A protein surface rich in arginine and lysine poses an awkward chemical problem. These side chains end in positive charges that are comfortable in water, but their long stems are greasy, and a partner has to accommodate both. The site considered here, on a TnsD family Tn7-like transposition protein from Enterobacteriaceae, is such a surface: mostly helical and basic, with small and hydrophobic residues in between. Every structure and outcome below comes from computation, not from measurement.

Target sequence: LNGIDPEAYLRHILSVLPEWPSNRVDELLPWNVVLTNKEASIRCSVDAYPISLKSLEGEISTEQQCLQLLRKQYSLSEIYRLTGKSRCYLRRLALLNDIPLKLKPKKLTGECQKRIIGLAYAGMHRKAISERCGIGIGSVEQVISSQPGLVEHRKRCHWESKRRRCRLEIAKYLKSHPGALRRDCKAQCNAAFFWLYLNDPIWLDSALPEPIKPAGRYPNC

Starting binder, a helical protein of 85 residues: NKAEEFKEQLVELFEEIKGNEDRAYDYIEEIAEIFFKLYKEEKDKEKKADILEDIFFELSLEYGDENHEEIDSLTNYLLYKIKQQ

Backbone model:
Amino acid sequence: LNGIDPEAYLRHILSVLPEWPSNRVDELLPWNVVLTNKEASIRCSVDAYPISLKSLEGEISTEQQCLQLLRKQYSLSEIYRLTGKSRCYLRRLALLNDIPLKLKPKKLTGECQKRIIGLAYAGMHRKAISERCGIGIGSVEQVISSQPGLVEHRKRCHWESKRRRCRLEIAKYLKSHPGALRRDCKAQCNAAFFWLYLNDPIWLDSALPEPIKPAGRYPNC
Amino acid sequence: NKAEEFKEQLVELFEEIKGNEDRAYDYIEEIAEIFFKLYKEEKDKEKKADILEDIFFELSLEYGDENHEEIDSLTNYLLYKIKQQ
Repeated sequence: LNGIDPEAYLRHILSVLPEWPSNRVDELLPWNVVLTNKEASIRCSVDAYPISLKSLEGEISTEQQCLQLLRKQYSLSEIYRLTGKSRCYLRRLALLNDIPLKLKPKKLTGECQKRIIGLAYAGMHRKAISERCGIGIGSVEQVISSQPGLVEHRKRCHWESKRRRCRLEIAKYLKSHPGALRRDCKAQCNAAFFWLYLNDPIWLDSALPEPIKPAGRYPNC
Repeated sequence: NKAEEFKEQLVELFEEIKGNEDRAYDYIEEIAEIFFKLYKEEKDKEKKADILEDIFFELSLEYGDENHEEIDSLTNYLLYKIKQQ
């Protein structure tokens, strides 16, 4: 993380973790809510259009200025310098407006390869690594597949991340509902509960409230 | 204790990042150094990994949802670093 574009890095992780490249339409639907909120925010900015007379000579909103520059194929770095809008914002804006982006990949150096490997071991999606490092996705895939055990490590990371998400969902529910019974947790966190029951049952049993003992026919609820 | 000291330092770093969320990965190596310094006397890699996971789990419960993806990524990275020791 050399700090050249840390904003783009974090935003890419947050926006591409849900397997973006594998679903053209369905992935856009879950992100539509976020983009709609951002466009509503942009629309609100336009509604509060600044009174600065010097910046009004084109009477063009910042969004329209960015679109104009994107259509002229200015680099994202140049547009950032001119407008203050991040590379993440600009990529989303280009996507929403069907403006193709051409990013020139850097040459694969030994230092860049080490960064790719480190990010891959953190579980970062291949597309995000490509964009963060400025390296073509084919080269990122080649680096990942060439490292002994990395592909299997990433599979394990995804499994462990799922386990952590499920555990966290259960723990958050129980923290918010101190009187909850096992059946309440099962009902309210059904998918996480079932996943843990099958894949991590020892933790689940230790995390849940004590079960209602089968010593009688009377439920303790 | 060591776990609370580590959490406090992480919270300070997250608050420093708040206005600069793009810098989260700039701190990855610093976070690793802090953890390994605090736990240098624990030689069992599996125990170190369990300690790390417990700390980040509690941090995820306490710090809130806005940083859970970063915490998960940091967990993966530091677990990898523990294996490399």

The binder lays its third and fourth helices against the target, with some help from the second. Each mutant is made from the running best, initially this starting design, and compared with it.

## Mutant 1

Asp26Glu + Leu61Tyr is predicted to diminish binding sharply. Leu61, on binder helix 3, nestles against target Leu168, Ala171 and Lys172. Tyrosine loses Ala171 and reaches Lys175 as the binder shifts. Position 26 has no stable contact either way, so a ring too long for leucine's spot is the likelier cause.

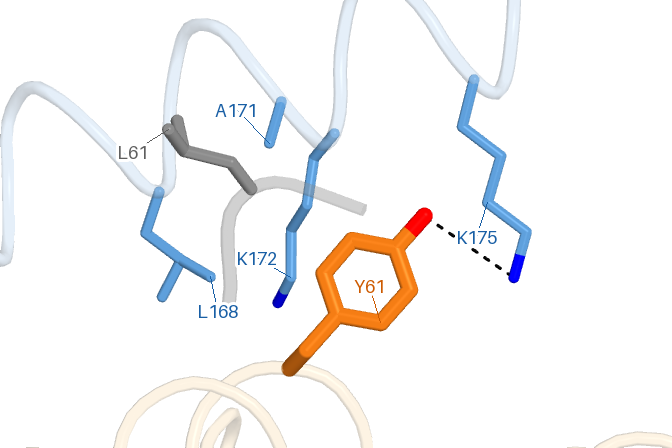
Leu61Tyr (old side chain gray, new orange) beside target Leu168, Ala171, Lys172 and Lys175 (blue), with the old binder overlaid on the new pose. Here and below, any dashes link polar atoms that lie close in one sampled model; the description keeps to bonds found in a majority of the models.

## Mutant 2

Phe57Tyr + Asp72Gly is predicted to be strongly deleterious. On helix 3, Phe57 covers target Arg167, Leu168 and Ala171, whereas tyrosine only grazes Ala171 and Trp203. On helix 4, Asp72 hydrogen-bonds to target Ser161 and forms a salt bridge with Arg164, and glycine can do neither. Binder Leu61 also slips off target Lys172. Either substitution could be responsible.

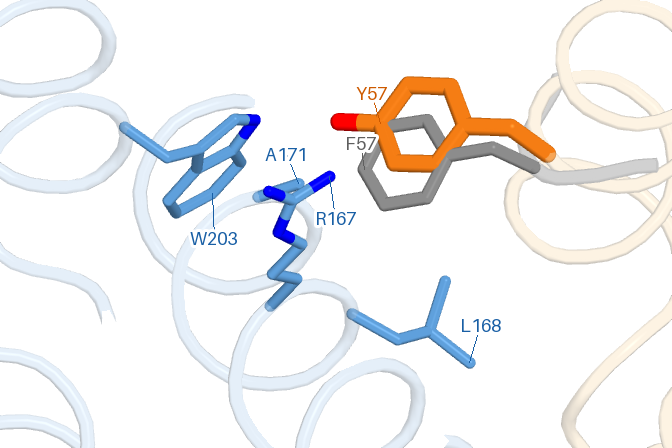
Phe57Tyr with target Arg167, Leu168, Ala171 and Trp203.

## Mutant 3

Tyr77Phe + Tyr80Met, both on helix 4, is predicted to diminish binding. Tyr77 lies over target Gly118 and Ala122, small residues that leave room for a ring. The binder now adopts a different pose, in which Phe77 has no steady partner, although Met80 still meets target Tyr121 as Tyr80 did.

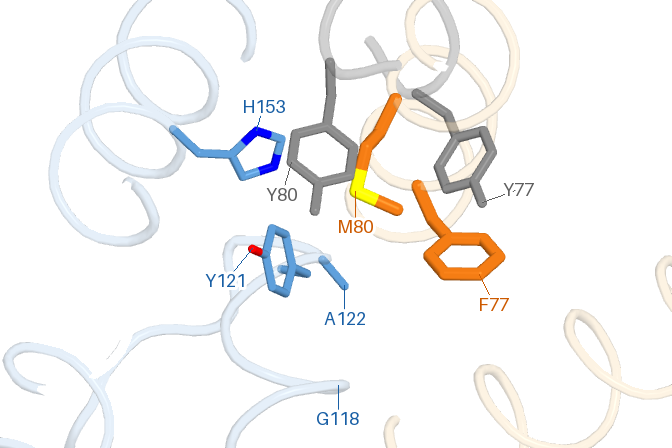
Tyr77Phe and Tyr80Met with target Gly118, Tyr121, Ala122 and His153.

## Mutant 4

For Glu21Gly + Asp22Asn + Tyr25Ile + Asn76Trp, the prediction is a large drop in binding. Asn76, on helix 4, sits against target Ala122 and Cys157 and hydrogen-bonds to Ser161 and Arg164. Tryptophan adds contact with Glu160 but loses the Arg164 bond, and the binder docks differently, perhaps to fit its bulk. On helix 2, Ile25 keeps tyrosine's contact with target Met124 and gains a backbone hydrogen bond with Arg132, while positions 21 and 22 stay unengaged.

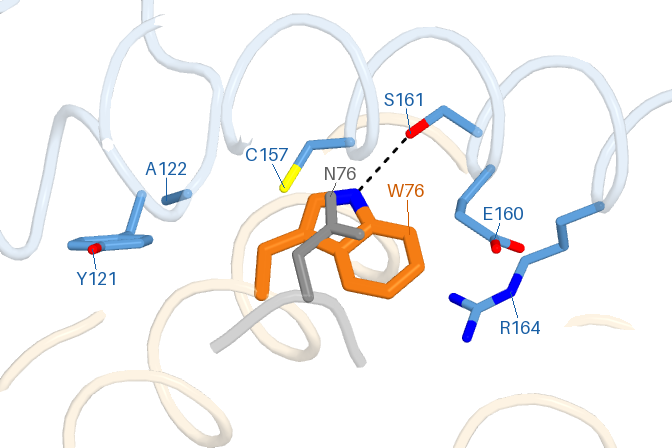
Asn76Trp with target Tyr121, Ala122, Cys157, Glu160, Ser161 and Arg164.

## Mutant 5

Glu21Asp + Asp22Thr + Tyr25His + Asn76Phe is predicted to be highly deleterious. The complex cannot be modelled reliably, so the new contacts are unknown. A large ring again replaces the compact amide at 76, but Tyr25, the partner of target Met124, is also gone again.

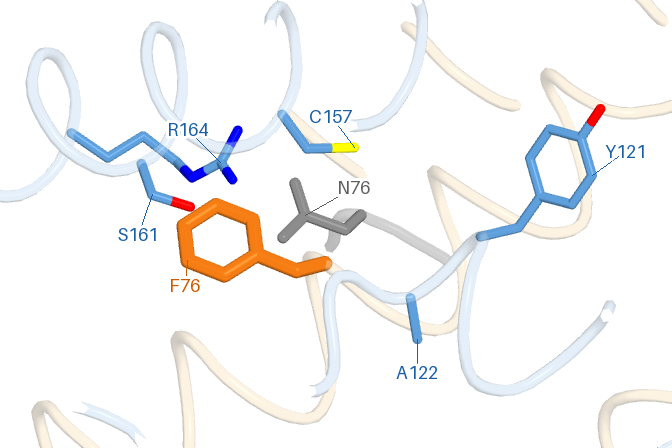
Asn76Phe overlaid on the earlier pose, with target Tyr121, Ala122, Cys157, Ser161 and Arg164.

## Mutant 6

Glu70His + Asn76Ile is predicted to be neutral. Position 70 does not engage the target, and Ile76 keeps only Ala122, giving up both hydrogen bonds. Those bonds therefore seem dispensable here, which suggests that size matters more at 76. The starting design remains the running best.

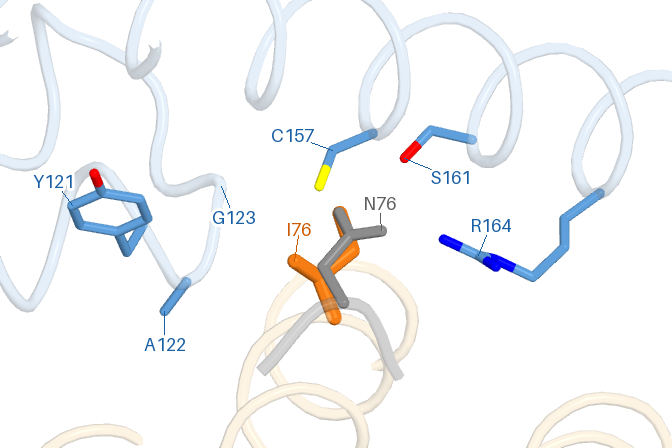
Asn76Ile with target Tyr121, Ala122, Gly123, Cys157, Ser161 and Arg164.

## Mutant 7

Ala24Ile + His68Tyr is predicted to boost binding. His68, on helix 4, has no lasting contact, but tyrosine rests against target Arg165 and Leu168 and hydrogen-bonds to the Arg165 backbone. Its ring suits an arginine stem and a leucine, while its hydroxyl offers a polar tip. Position 24 touches the target in neither form, so Tyr68 probably supplies the gain. Both substitutions enter the running best.

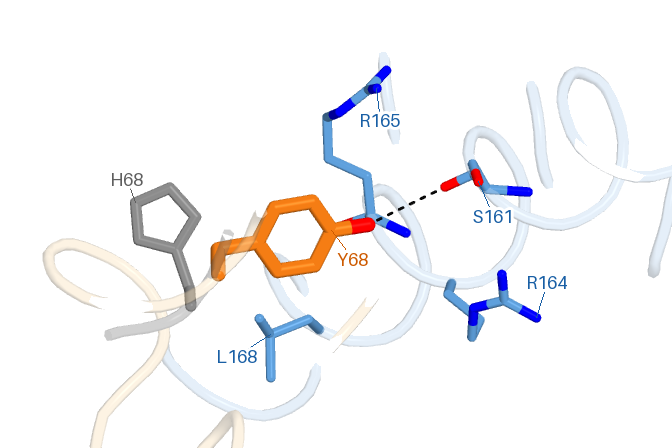
His68Tyr with target Ser161, Arg164, Arg165 and Leu168.

## Mutant 8

Asp26Ala + Ser60Val + Asp72Thr + Tyr80Ser is predicted to diminish binding severely, and no dependable pose emerges. In the running best, Asp26 now pairs with target Arg115 and Arg132, Ser60 touches Leu168, Asp72 holds Ser161 and Arg164, and Tyr80 meets Tyr121. Removing two acids and a ring together plausibly strips away too much.

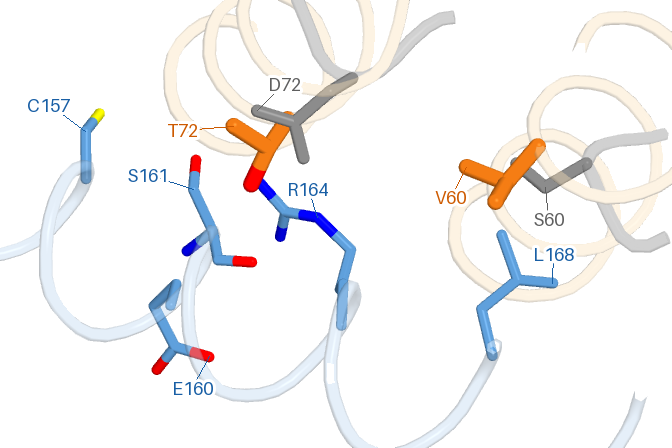
Asp72Thr and Ser60Val overlaid on the earlier pose, with target Cys157, Glu160, Ser161, Arg164 and Leu168.

## Mutant 9

Val11Lys + Tyr77Phe leaves predicted binding essentially unchanged. Position 11, on helix 1, has no steady contact, and this time Phe77 stays on target Gly118 and Ala122. The shifted pose adds salt bridges from binder Glu53 to target Arg163 and binder Asp65 to target Arg165. The hydroxyl at 77 looks optional, which casts suspicion on Tyr80Met in mutant 3.

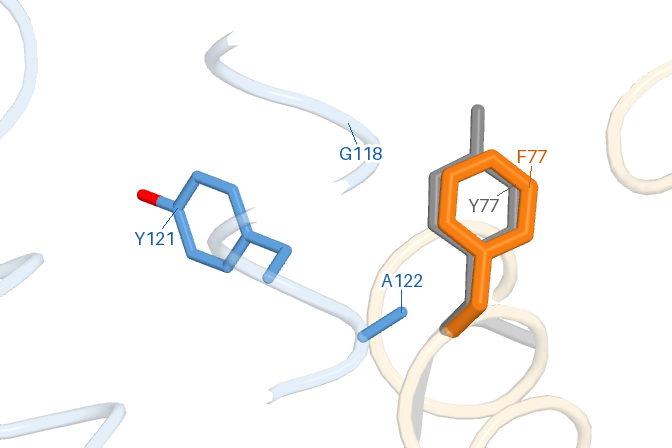
Tyr77Phe with target Gly118, Tyr121 and Ala122, the old binder overlaid on the new pose.

## Mutant 10

Asp22Glu + Asn76Leu is predicted to be deleterious. Asp22 now has a salt bridge and a backbone hydrogen bond with target Arg132, and the longer glutamate keeps neither. Leu76 retains only target Cys157, and binder Glu53 loses its salt bridge to target Arg164. Since isoleucine was tolerated at 76, lost polarity there is an incomplete explanation; leucine's shape or the change at 22 may matter more.

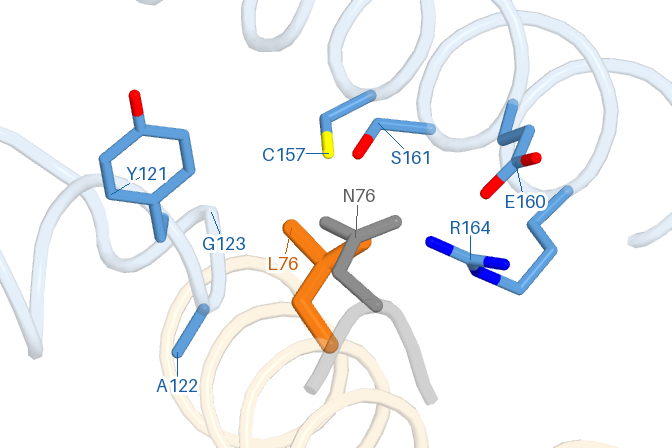
Asn76Leu with target Tyr121, Ala122, Gly123, Cys157, Glu160, Ser161 and Arg164.

## Mutant 11

Asp26Gln + Asp65Tyr is predicted to be neutral. Gln26 abandons the salt bridges to target Arg115 and Arg132. In the loop before helix 4, Tyr65 leans on target Lys172 instead of pairing with its charge. New contacts may compensate, as binder Asp22, Tyr77 and Tyr80 settle against target Arg132, Tyr121 and His153, respectively.

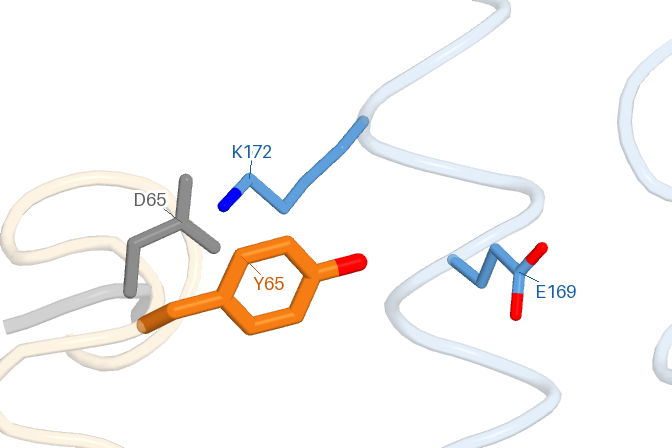
Asp65Tyr with target Glu169 and Lys172, the old binder overlaid on the new pose.

## Mutant 12

Glu21Phe + Arg23Tyr + Ile28Phe + Leu79Lys is predicted to be beneficial. On helix 4, Leu79 only brushes target Arg164, whereas lysine forms a salt bridge with Glu160, an acid amid the basic residues, despite coming close to Arg163 and Arg164. On helix 2, Phe28 rests on target Ala122, which isoleucine scarcely reaches. Positions 21 and 23 make no stable contact. The new charge pair and fuller packing could both help, and all four substitutions join the running best.

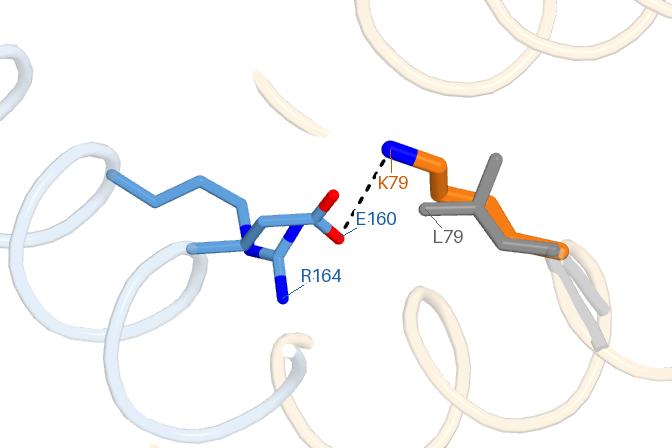
Leu79Lys with target Glu160 and Arg164, the old binder overlaid on the new pose.

## Mutant 13

Val11Gly + Gly19Ala + Tyr25Ile + Tyr80His is predicted to diminish binding. Tyr25 by now spans target Leu119, Met124 and Arg132, and isoleucine holds none of them in the mutant's different pose. Gly11 loses valine's contact with target Leu1, loop position 19 stays unengaged, and His80 keeps target Tyr121 and His153. Losing the broad ring at 25 is a plausible cause, though glycine may also loosen helix 1.

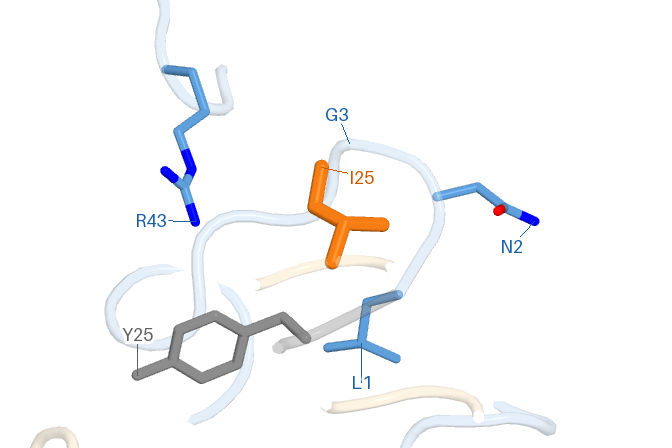
Tyr25Ile with target Leu1, Asn2, Gly3 and Arg43, the old binder overlaid on the new pose.

## Mutant 14

Val11Ala + Glu62Asp makes little predicted difference. Ala11 lets go of target Leu1, while position 62, on helix 3, trades a glancing contact with Leu1 for a salt bridge to target Lys175. The changes may cancel, or both may be minor.

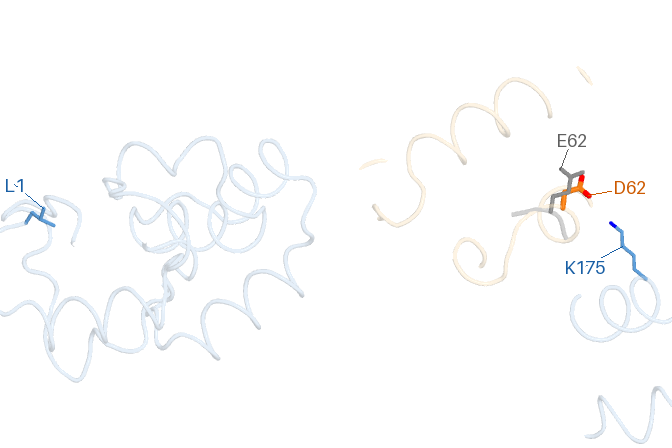
Glu62Asp with target Leu1 and Lys175.

## Mutant 15

Glu15Asp + Ile17Val is predicted to be neutral. Both shorten side chains on helix 1. Asp15 loses glutamate's contact with target Pro6, and position 17 has no partner before or after, so the Pro6 contact seems to count for little.

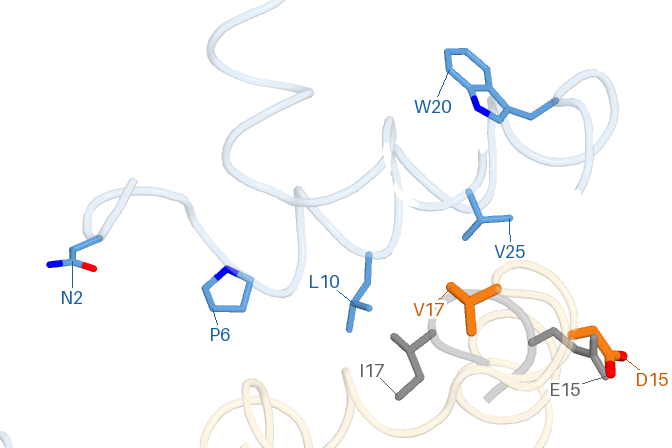
Glu15Asp and Ile17Val with target Asn2, Pro6, Leu10, Trp20 and Val25.

## Mutant 16

Phe57Glu + Tyr77Lys is predicted to be strongly deleterious. Glu57 only skims target Arg167 and Trp203, losing Leu168 and Ala171, and the binder docks differently. Lys77 still touches target Ala122. An acid might seem a natural match for Arg167, but the results with both glutamate and tyrosine suggest that this patch prefers a wholly nonpolar ring.

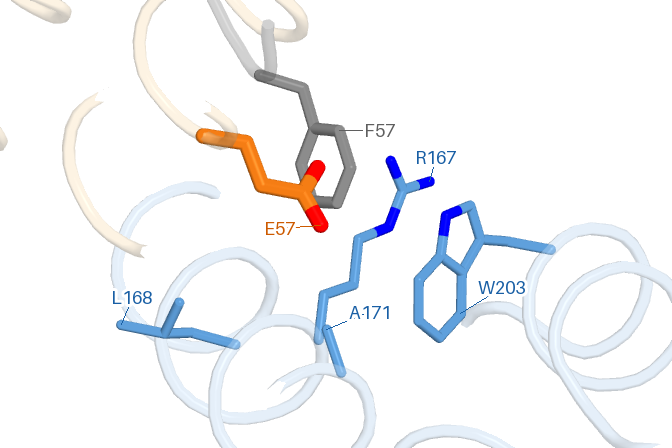
Phe57Glu with target Arg167, Leu168, Ala171 and Trp203.

## Mutant 17

Tyr23Lys + Tyr27Phe + Ser60Gln + Asp65Glu has no clear predicted effect on binding. Positions 23 and 27 lack stable target contacts, and Gln60 touches target Leu168 as serine does. Glu65 switches its salt bridge from target Lys172 to Arg165, so this loop appears to have a choice of partners.

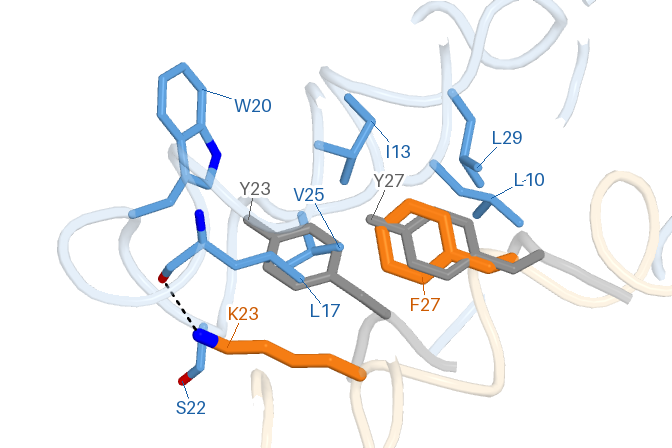
Tyr23Lys and Tyr27Phe with target Leu10, Ile13, Leu17, Trp20, Ser22, Val25 and Leu29.

## Mutant 18

Glu15Met + Glu62Met is predicted to be neutral. Met15 leaves target Pro6, and Met62 exchanges a faint contact with target Leu1 for one with Leu14. Greasier side chains apparently offer nothing extra at this edge of the interface.

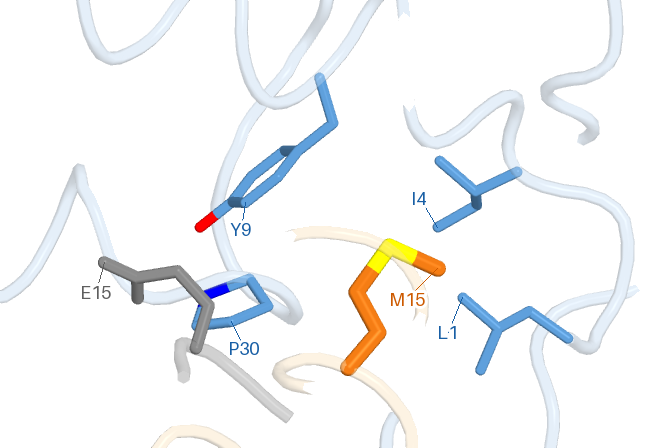
Glu15Met with target Leu1, Ile4, Tyr9 and Pro30, the old binder overlaid on the new pose.

## What the target wants

The best design overall is mutant 12, carrying Glu21Phe + Arg23Tyr + Ala24Ile + Ile28Phe + His68Tyr + Leu79Lys. It is predicted to bind better than the start, with a confidently modelled interface.

Final sequence: NKAEEFKEQLVELFEEIKGNFDYIYDYFEEIAEIFFKLYKEEKDKEKKADILEDIFFELSLEYGDENYEEIDSLTNYLKYKIKQQ

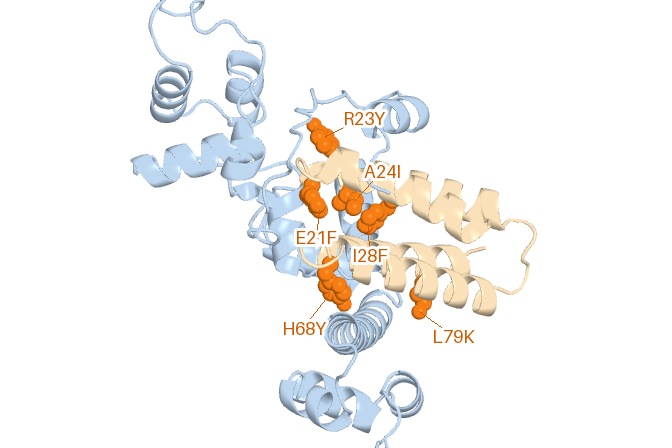
The final complex, with the target pale blue, the binder pale orange and side chains that differ from the start as orange spheres.

Because substitutions always came in groups, individual roles remain inferences. The predictions favor covering the hydrophobic area around target Leu168 and Ala171 with binder Phe57 and Leu61, extended by Tyr68 against target Arg165. They also favor aromatic rings on the neighboring patch: binder Tyr25 on target Met124, Phe28 and either tyrosine or phenylalanine at 77 on Ala122, and Tyr80 on Tyr121.

The favored charges are carefully placed, with binder Asp72 at target Ser161 and Arg164, Asp22 at Arg132, and Lys79 at Glu160. Binder position 76 does best with asparagine or isoleucine. The salt bridges from binder positions 26 and 65 look replaceable, and positions 15 and 62 seem permissive.

The predictions argue against polar or charged groups at 57, large rings at 61 or 76, smaller side chains at 25 or 80, and removing the acid at 72. On this basic surface, they reward covering the greasy parts as well as pairing the charges.